# Fitting a minibinder to an acidic, partly oily helical surface

How can a binder cover hydrophobic side chains that lie among carboxylates? Burying oily surface is favorable, but stripping water from an acid is costly unless a polar partner takes its place. This site, on a DjlA N-terminal domain-containing protein from Cyanophyceae, poses that problem across its helices and a connecting loop.

Target sequence: MNAASDTLLALLLALNNLEPPMSAEDNAKLFEIGEQLELDPDDWEFIREGLMAIIANNPQLEQQFQMSLNQLATLEEEMKPQLSPTEKEITQAFDRSSSWEIRGEDKAEVKTEAIVKIAIKVLKDDQPTKTTKTLNWIKRVDKLVQPDY

Starting binder, 92 residues: SEEAWIMRLELLLAIKDFIEDILEEYGAEISFEDVLRKYNRYEIEKELRKRLRDKLSEEKIEYLLSQYSTEELIEKLERVFKRLKPKYIEEQ

The predicted pose of the binder on its target:
Amino acid sequence: MNAASDTLLALLLALNNLEPPMSAEDNAKLFEIGEQLELDPDDWEFIREGLMAIIANNPQLEQQFQMSLNQLATLEEEMKPQLSPTEKEITQAFDRSSSWEIRGEDKAEVKTEAIVKIAIKVLKDDQPTKTTKTLNWIKRVDKLVQPDY
Amino acid sequence: SEEAWIMRLELLLAIKDFIEDILEEYGAEISFEDVLRKYNRYEIEKELRKRLRDKLSEEKIEYLLSQYSTEELIEKLERVFKRLKPKYIEEQ
Repeated sequence: MNAASDTLLALLLALNNLEPPMSAEDNAKLFEIGEQLELDPDDWEFIREGLMAIIANNPQLEQQFQMSLNQLATLEEEMKPQLSPTEKEITQAFDRSSSWEIRGEDKAEVKTEAIVKIAIKVLKDDQPTKTTKTLNWIKRVDKLVQPDY
Repeated sequence: SEEAWIMRLELLLAIKDFIEDILEEYGAEISFEDVLRKYNRYEIEKELRKRLRDKLSEEKIEYLLSQYSTEELIEKLERVFKRLKPKYIEEQ
């Protein structure tokens, strides 16, 4: 689902740039989004509605999310493959304790699945903003989508 | 809407609890086909209502369950079962 991965990447970029930390209530709502994504990913249209409601109730998050959406939408097509995490970045996200090894293939569908799985891990953490900021993948993408000034 | 999202979340959590109870009772050897031999639509709804009654009003529960055909509800149960069974095995 490219629409889900685009939305989730924009969310992670927004969380990376968010100050101050989110409330415990908002973190709990994000955890529930992560649960739905993990257990019922085909229900994405309703999950997205819940995610948008959470974003709309946090004006600073909403601002960062809209900025991230615009940055991703204006990125040139030849740069878009670089939005996907590398194998090293996936391994870093899961602390190498999980058996997240692809059997020698880096297909687009596998990379899209990795985006969703990383997003689920972040959303289910105690402090998603803090976890997002530790991801080498998100640090690299944030630089990629910034203007060249 | 936010209310529709919350109702779908509560249904998913009830399905999760039901499947976890099945795995706890019957162990990792049970297949989803075995679950369908034990539970028809009526019995599935009974188990879900038990888990929803402290979360949603009876009117909301009736509305929520009416949104799914038997096939749709079974597909949702199967997705949750397939996601939870490996985790249950891993934790054993």

Every structure and every effect on binding described here comes from computation, not experiment.

The binder meets the target mainly with helices 1 and 5. Helix 1 faces the target's E32, I33, E35, Q36, L39, F46 and G50. Helix 5 faces the target's E38, L39 and the loop from D40 to D43. All edits are in the binder, and each mutant is built on, and compared with, the best design so far.

## Mutant 1

With R8->K + R79->E + R83->K + L84->G, the binder is predicted to fall far short of the starting design.

No reliable complex emerges, so only the old contacts can guide us. The binder's R8 pairs with the target's D43, and its R79 with D40 and D42. Glutamate at 79 probably turns attraction into repulsion, while glycine at 84 removes a leucine that covers the target's L39. The edits are dropped.

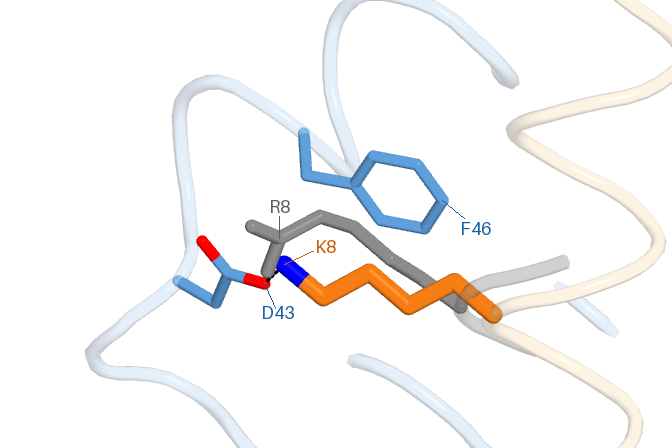
The binder's R8->K edit near the target's D43 and F46, with the old side chain gray, the new one orange and target residues blue. Throughout, dashed lines are the polar contacts of just the one model drawn; the description keeps to bonds found in a majority of the models.

## Mutant 2

Through R8->L + L84->K + K87->R, predicted affinity falls steeply.

The binding geometry is again uncertain. Leucine at 8 cannot keep the salt bridge to the target's D43, and lysine at 84 brings charge to a hydrophobic contact with the target's L39. Either could outweigh the conservative edit at 87. The starting design stays.

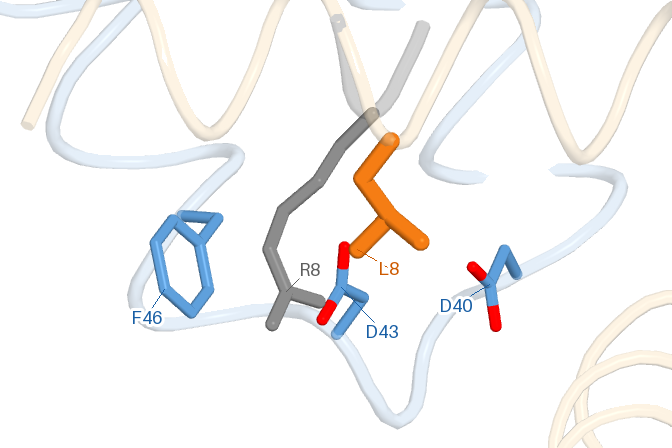
R8->L, laid onto the earlier design's pose, near the target's D40, D43 and F46.

## Mutant 3

The change is R79->Q + L84->K + K87->E, and the modelled hold on the target is far looser.

No trustworthy placement is found. Glutamine gives up the charge that engages the target's D40 and D42, and glutamate at 87 replaces the lysine paired with the target's E38. The binder's L84 is lost too, so the blame cannot be divided. Nothing is kept.

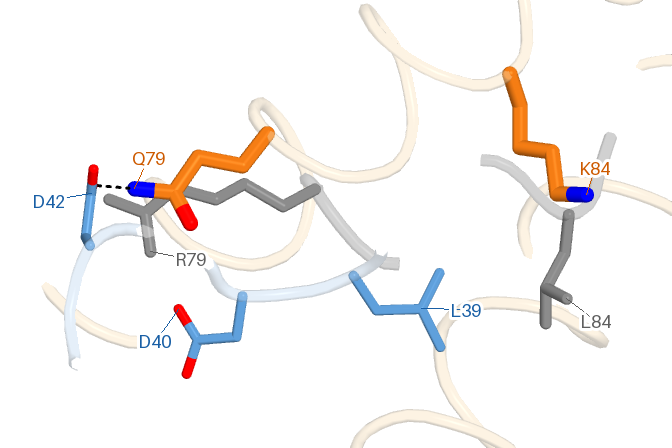
R79->Q and L84->K near the target's L39, D40 and D42.

## Mutant 4

Given R8->P + L12->M + R83->K + K87->R, the binder is expected to bind far worse.

The mutant has no well-defined docking position. Proline is the natural suspect: it lacks the backbone NH that a helix needs, and it removes the binder's R8 from the target's D43 and F46. The milder edits cannot be judged separately, and all are discarded.

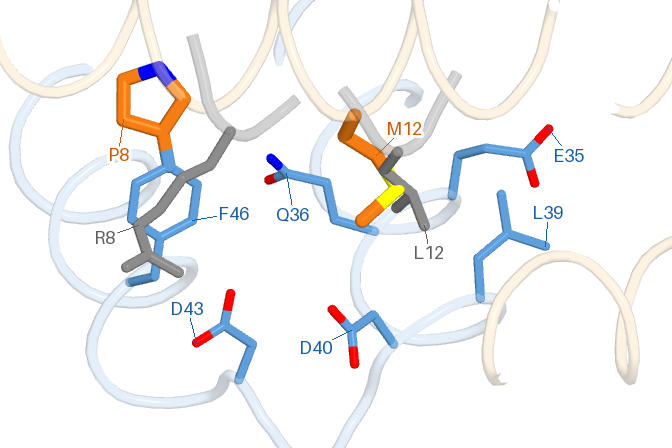
L12->M and R8->P near the target's Q36, L39, D43 and F46.

## Mutant 5

The W5->Y + M7->L + L77->V + R83->K combination leaves predicted affinity about the same.

Like tryptophan, the binder's Y5 rests against the target's I33, Q36 and G50 and hydrogen-bonds to Q36. Its K83 still touches the target's L39 and P41 but loses arginine's hydrogen bond to the E38 backbone. Positions 7 and 77 make no lasting contact. Other contacts are both gained and lost, and the starting design remains.

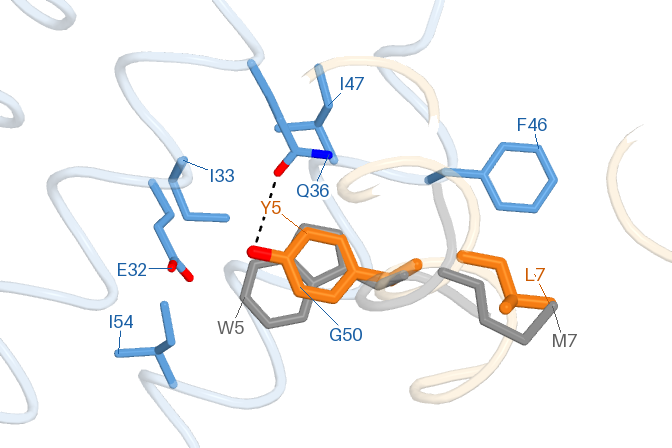
W5->Y and M7->L, with the target's I33, Q36, F46 and G50.

## Mutant 6

With W5->Y + E45->D + L77->V, the modelled complex holds about as well as before.

The binder's Y5 keeps the hydrogen bond to the target's Q36, although it slips away from I33. Binder positions 45 and 77 do not steadily touch the target. Tyrosine thus seems a workable substitute at 5, but this mutant is not adopted.

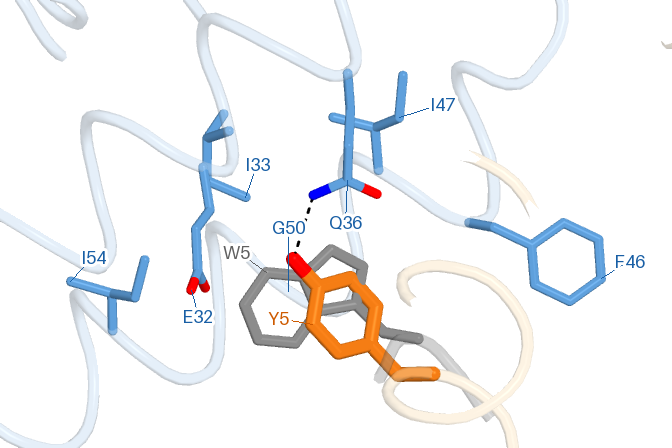
W5->Y near the target's I33, Q36 and G50.

## Mutant 7

Assessed with K16->M + K76->M + V80->D, the binder is predicted to trail the best design so far by a wide margin.

Its placement is unresolved. The methionines remove the charges that paired with the target's E35 and D40. Aspartate at 80, where valine only grazed the target's L39, adds an acid near an already acidic loop. Poor charge matching is a plausible cause, and the edits are dropped.

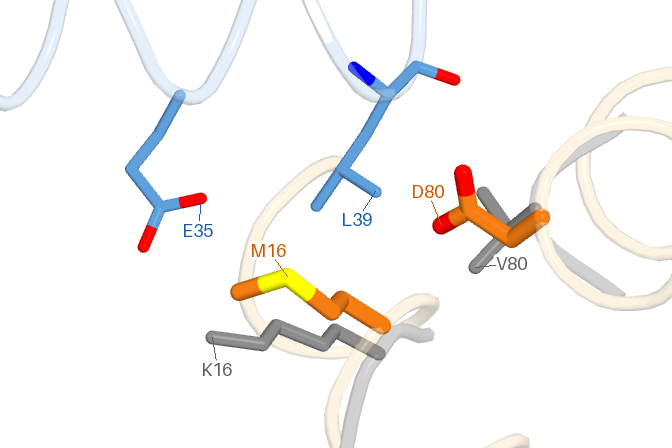
K16->M and V80->D, laid onto the earlier design's pose, near the target's E35 and L39.

## Mutant 8

Modifying the binder through S1->T + L12->P + K16->S lowers its computed affinity sharply.

No convincing complex forms. The binder's L12 lies centrally, against the target's Q36, L39 and D40, so proline probably both hollows out the interface and distorts helix 1. Serine at 16 also gives up the salt bridge to the target's E35. None of this carries forward.

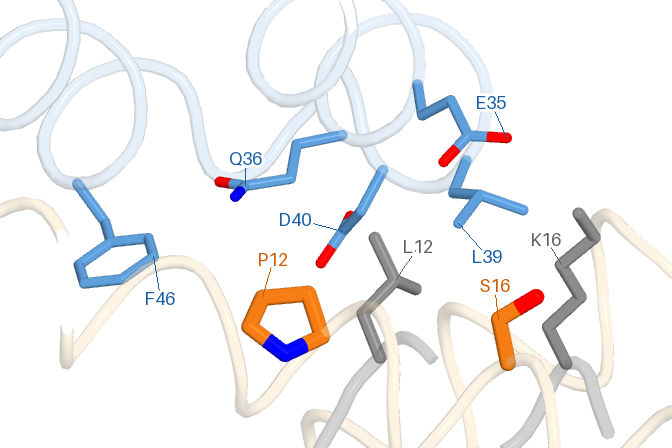
L12->P and K16->S near the target's E35, Q36, L39 and D40.

## Mutant 9

Here the change is S1->R + W5->S + R8->F, and the predicted grip is much looser.

The binder finds no dependable orientation. Serine is probably too small to replace tryptophan over the target's I33, Q36 and G50, and phenylalanine cannot pair with its D43. Every mutant lacking the binder's R8 has fared badly, though always with other edits present. This one is also set aside.

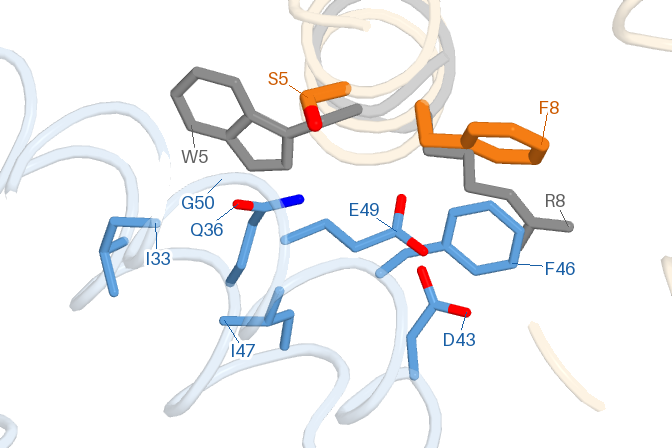
W5->S and R8->F, laid onto the earlier design's pose, near the target's I33, Q36, D43 and F46.

## Mutant 10

If the binder is given L9->K + L12->I + K76->L + R79->A, it is predicted to bind worse.

The binder's K9 gains a salt bridge to the target's E32, and I12 keeps leucine's contacts. However, L76 and A79 abandon the salt bridges to the target's D40 and D42, and the binder's W5 loses its hydrogen bond to the target's Q36. These losses appear to outweigh the gains, and the starting design stays.

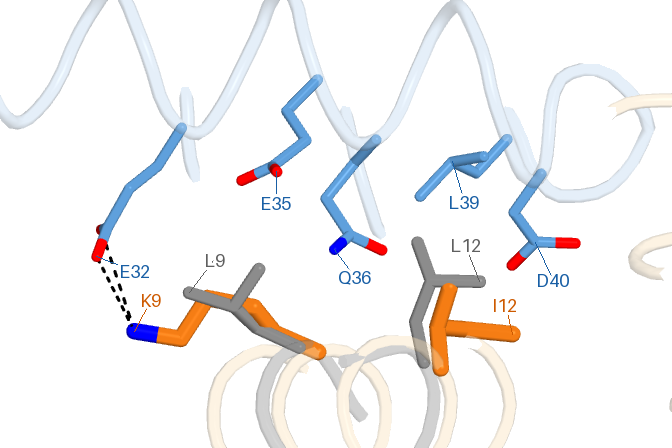
L12->I and L9->K near the target's E32, Q36, L39 and D40.

## Mutant 11

The W5->Y + L12->F + L64->V + P86->E combination greatly boosts predicted affinity.

The binder's F12 spreads across the target's E35, Q36 and L39, while Y5 meets F46 and G50 and keeps the hydrogen bond to Q36. Since mutants 5 and 6 carried Y5 without benefit, the broad ring at 12 is a likely contributor. Binder positions 64 and 86 make no steady contact, though replacing proline might stabilize helix 5. The binder's K76 also gains a salt bridge to the target's D43, while its R79 loses one to D42. All four edits enter the best design so far.

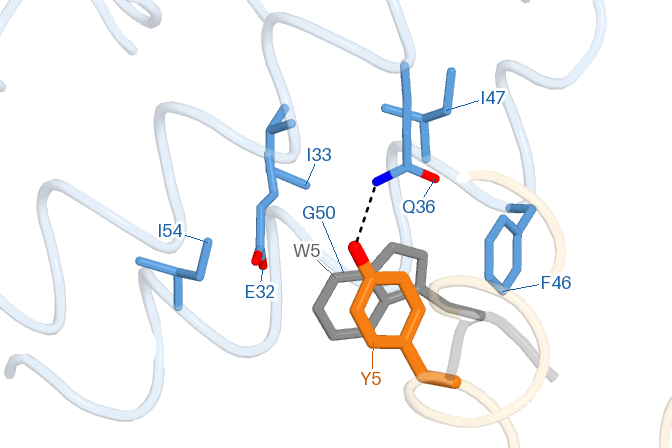
W5->Y near the target's Q36, F46 and G50.

## Mutant 12

Owing to L9->K + V80->I, the modelled complex strengthens.

Leucine at 9 merely leaned on the target's E32, whereas lysine offers both a hydrocarbon stem and a salt bridge. The binder's larger I80 reaches the target's L39 as well as D40. K9 also appeared in mutant 10, where losses elsewhere may have masked any benefit. Both edits are kept.

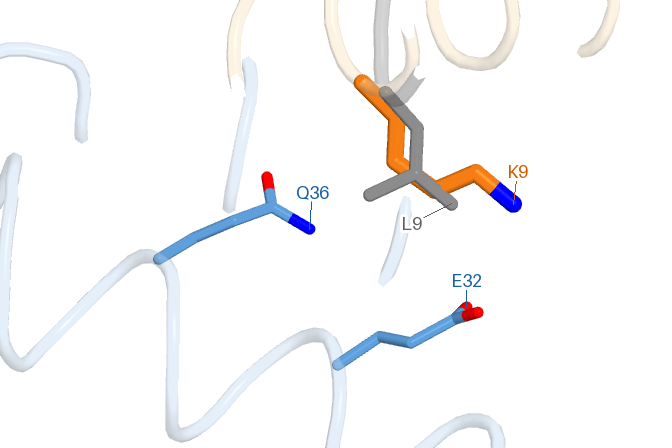
L9->K near the target's E32 and Q36.

## Mutant 13

Assessed with L13->Y + E29->G + R83->K, the binder is predicted to outperform the best design so far.

Leucine at 13 hardly reached the target's E35. Tyrosine lies along the target's E32 and E35 and hydrogen-bonds to E35, although the binder's K16 loses its salt bridge to that residue. The binder's K83 preserves contact with the target's L39 and P41, and loop position 29 stays clear of the interface. Y13 is the likeliest source of the gain, and all three edits carry forward.

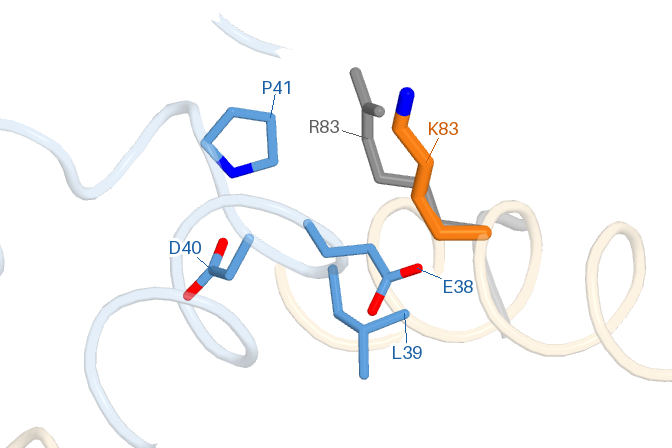
R83->K near the target's E38, L39 and P41.

## Mutant 14

Through Y5->L + F12->W + I80->V, computed affinity falls.

Leucine at 5 touches the target's F46 and E49 but gives up I33, Q36, I47 and G50, along with the hydrogen bond to Q36. Valine at 80 retreats from the target's L39. The binder's W12 keeps phenylalanine's contacts and adds a hydrogen bond to the target's D40, so the smaller side chains are the likelier culprits. Mutant 13 stays ahead.

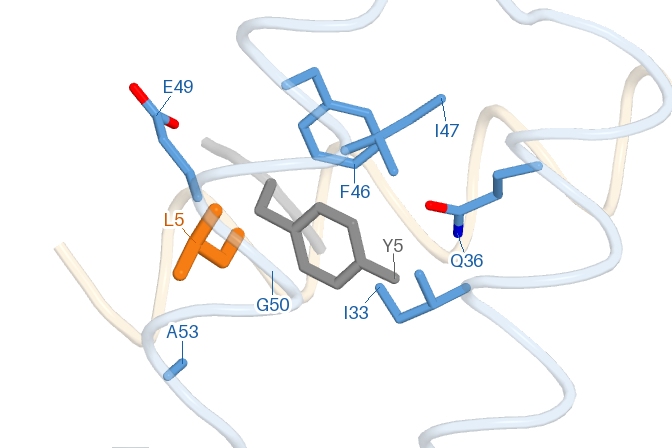
Y5->L near the target's I33, Q36, F46, E49 and G50.

## Mutant 15

The change is F12->Y + K76->R, and the predicted hold becomes far looser.

The binder's R76 retains the salt bridges to the target's D40 and D43, and Y12 hydrogen-bonds to the E35 backbone. Meanwhile the binder's Y5 loses close contact with the target's I33 and Q36. Accommodating the new hydroxyl may shift helix 1, but the contacts do not fully explain so large a drop. Neither edit is kept.

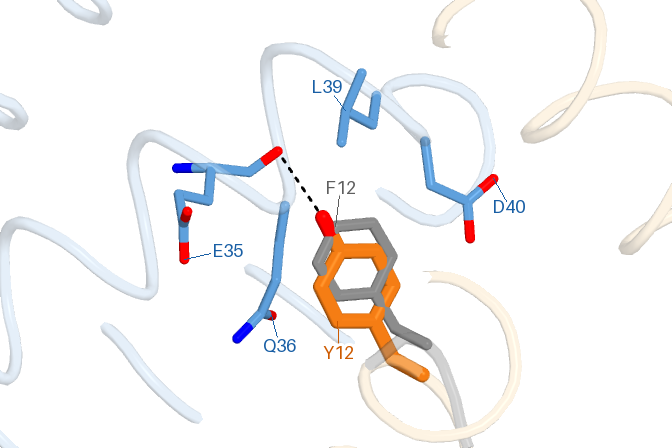
F12->Y near the target's E35, Q36, L39 and D40.

## Mutant 16

Given K9->S + K87->Y, the binder is expected to bind much worse.

Serine at 9 hydrogen-bonds to the target's E32 but loses the salt bridge and the contact with Q36. Tyrosine at 87 disengages from the target, forfeiting the salt bridge to E38. Although the binder's K87 sits near the target's like-charged K124, removing it brings no net relief here. Both edits are rejected.

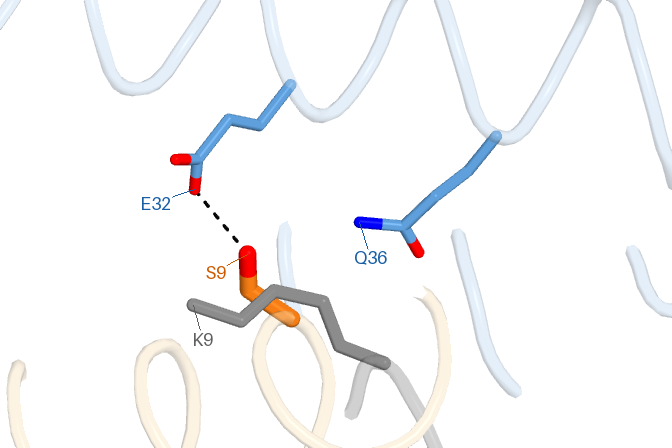
K9->S near the target's E32 and Q36.

## What the target asks of a binder

The best design overall is mutant 13, which has a confidently modelled interface and is predicted to bind far better than the start.

Final sequence: SEEAYIMRKELFYAIKDFIEDILEEYGAGISFEDVLRKYNRYEIEKELRKRLRDKLSEEKIEYVLSQYSTEELIEKLERIFKKLKEKYIEEQ

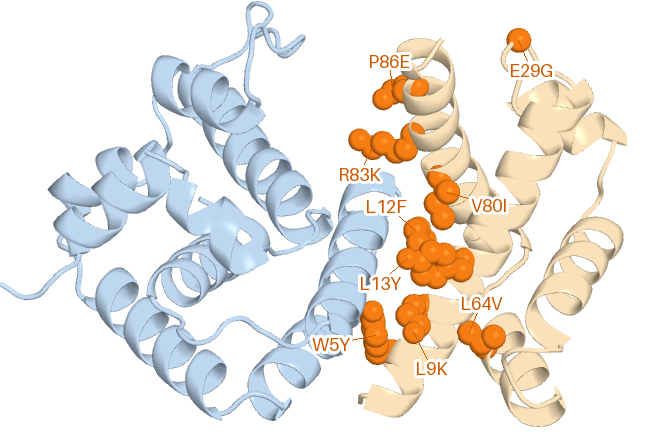
The final complex, with the target pale blue, the binder pale orange and side chains that differ from the start as orange spheres.

Because edits came in groups, individual preferences remain inferences. On binder helix 1, the predictions favor an aromatic hydrogen-bonding residue at 5, covering the target's I33, Q36, F46, I47 and G50. They favor phenylalanine at 12, across the target's E35, Q36, L39 and D40, and tyrosine at 13, beside its E32 and E35. Around the target's L39, they favor the binder's hydrophobic I80 and L84, joined by the stems of K16 and K83.

Positive side chains should answer the surrounding acids: binder R8 for target D43, K9 for E32, K76 for D40 and D43, R79 for D42, and K87 for E38. The predictions argue against neutralizing or reversing those charges, putting proline in helix 1, shrinking position 5, or placing charge at 80 or 84. Even the conservative pairing of Y12 with R76 is best avoided.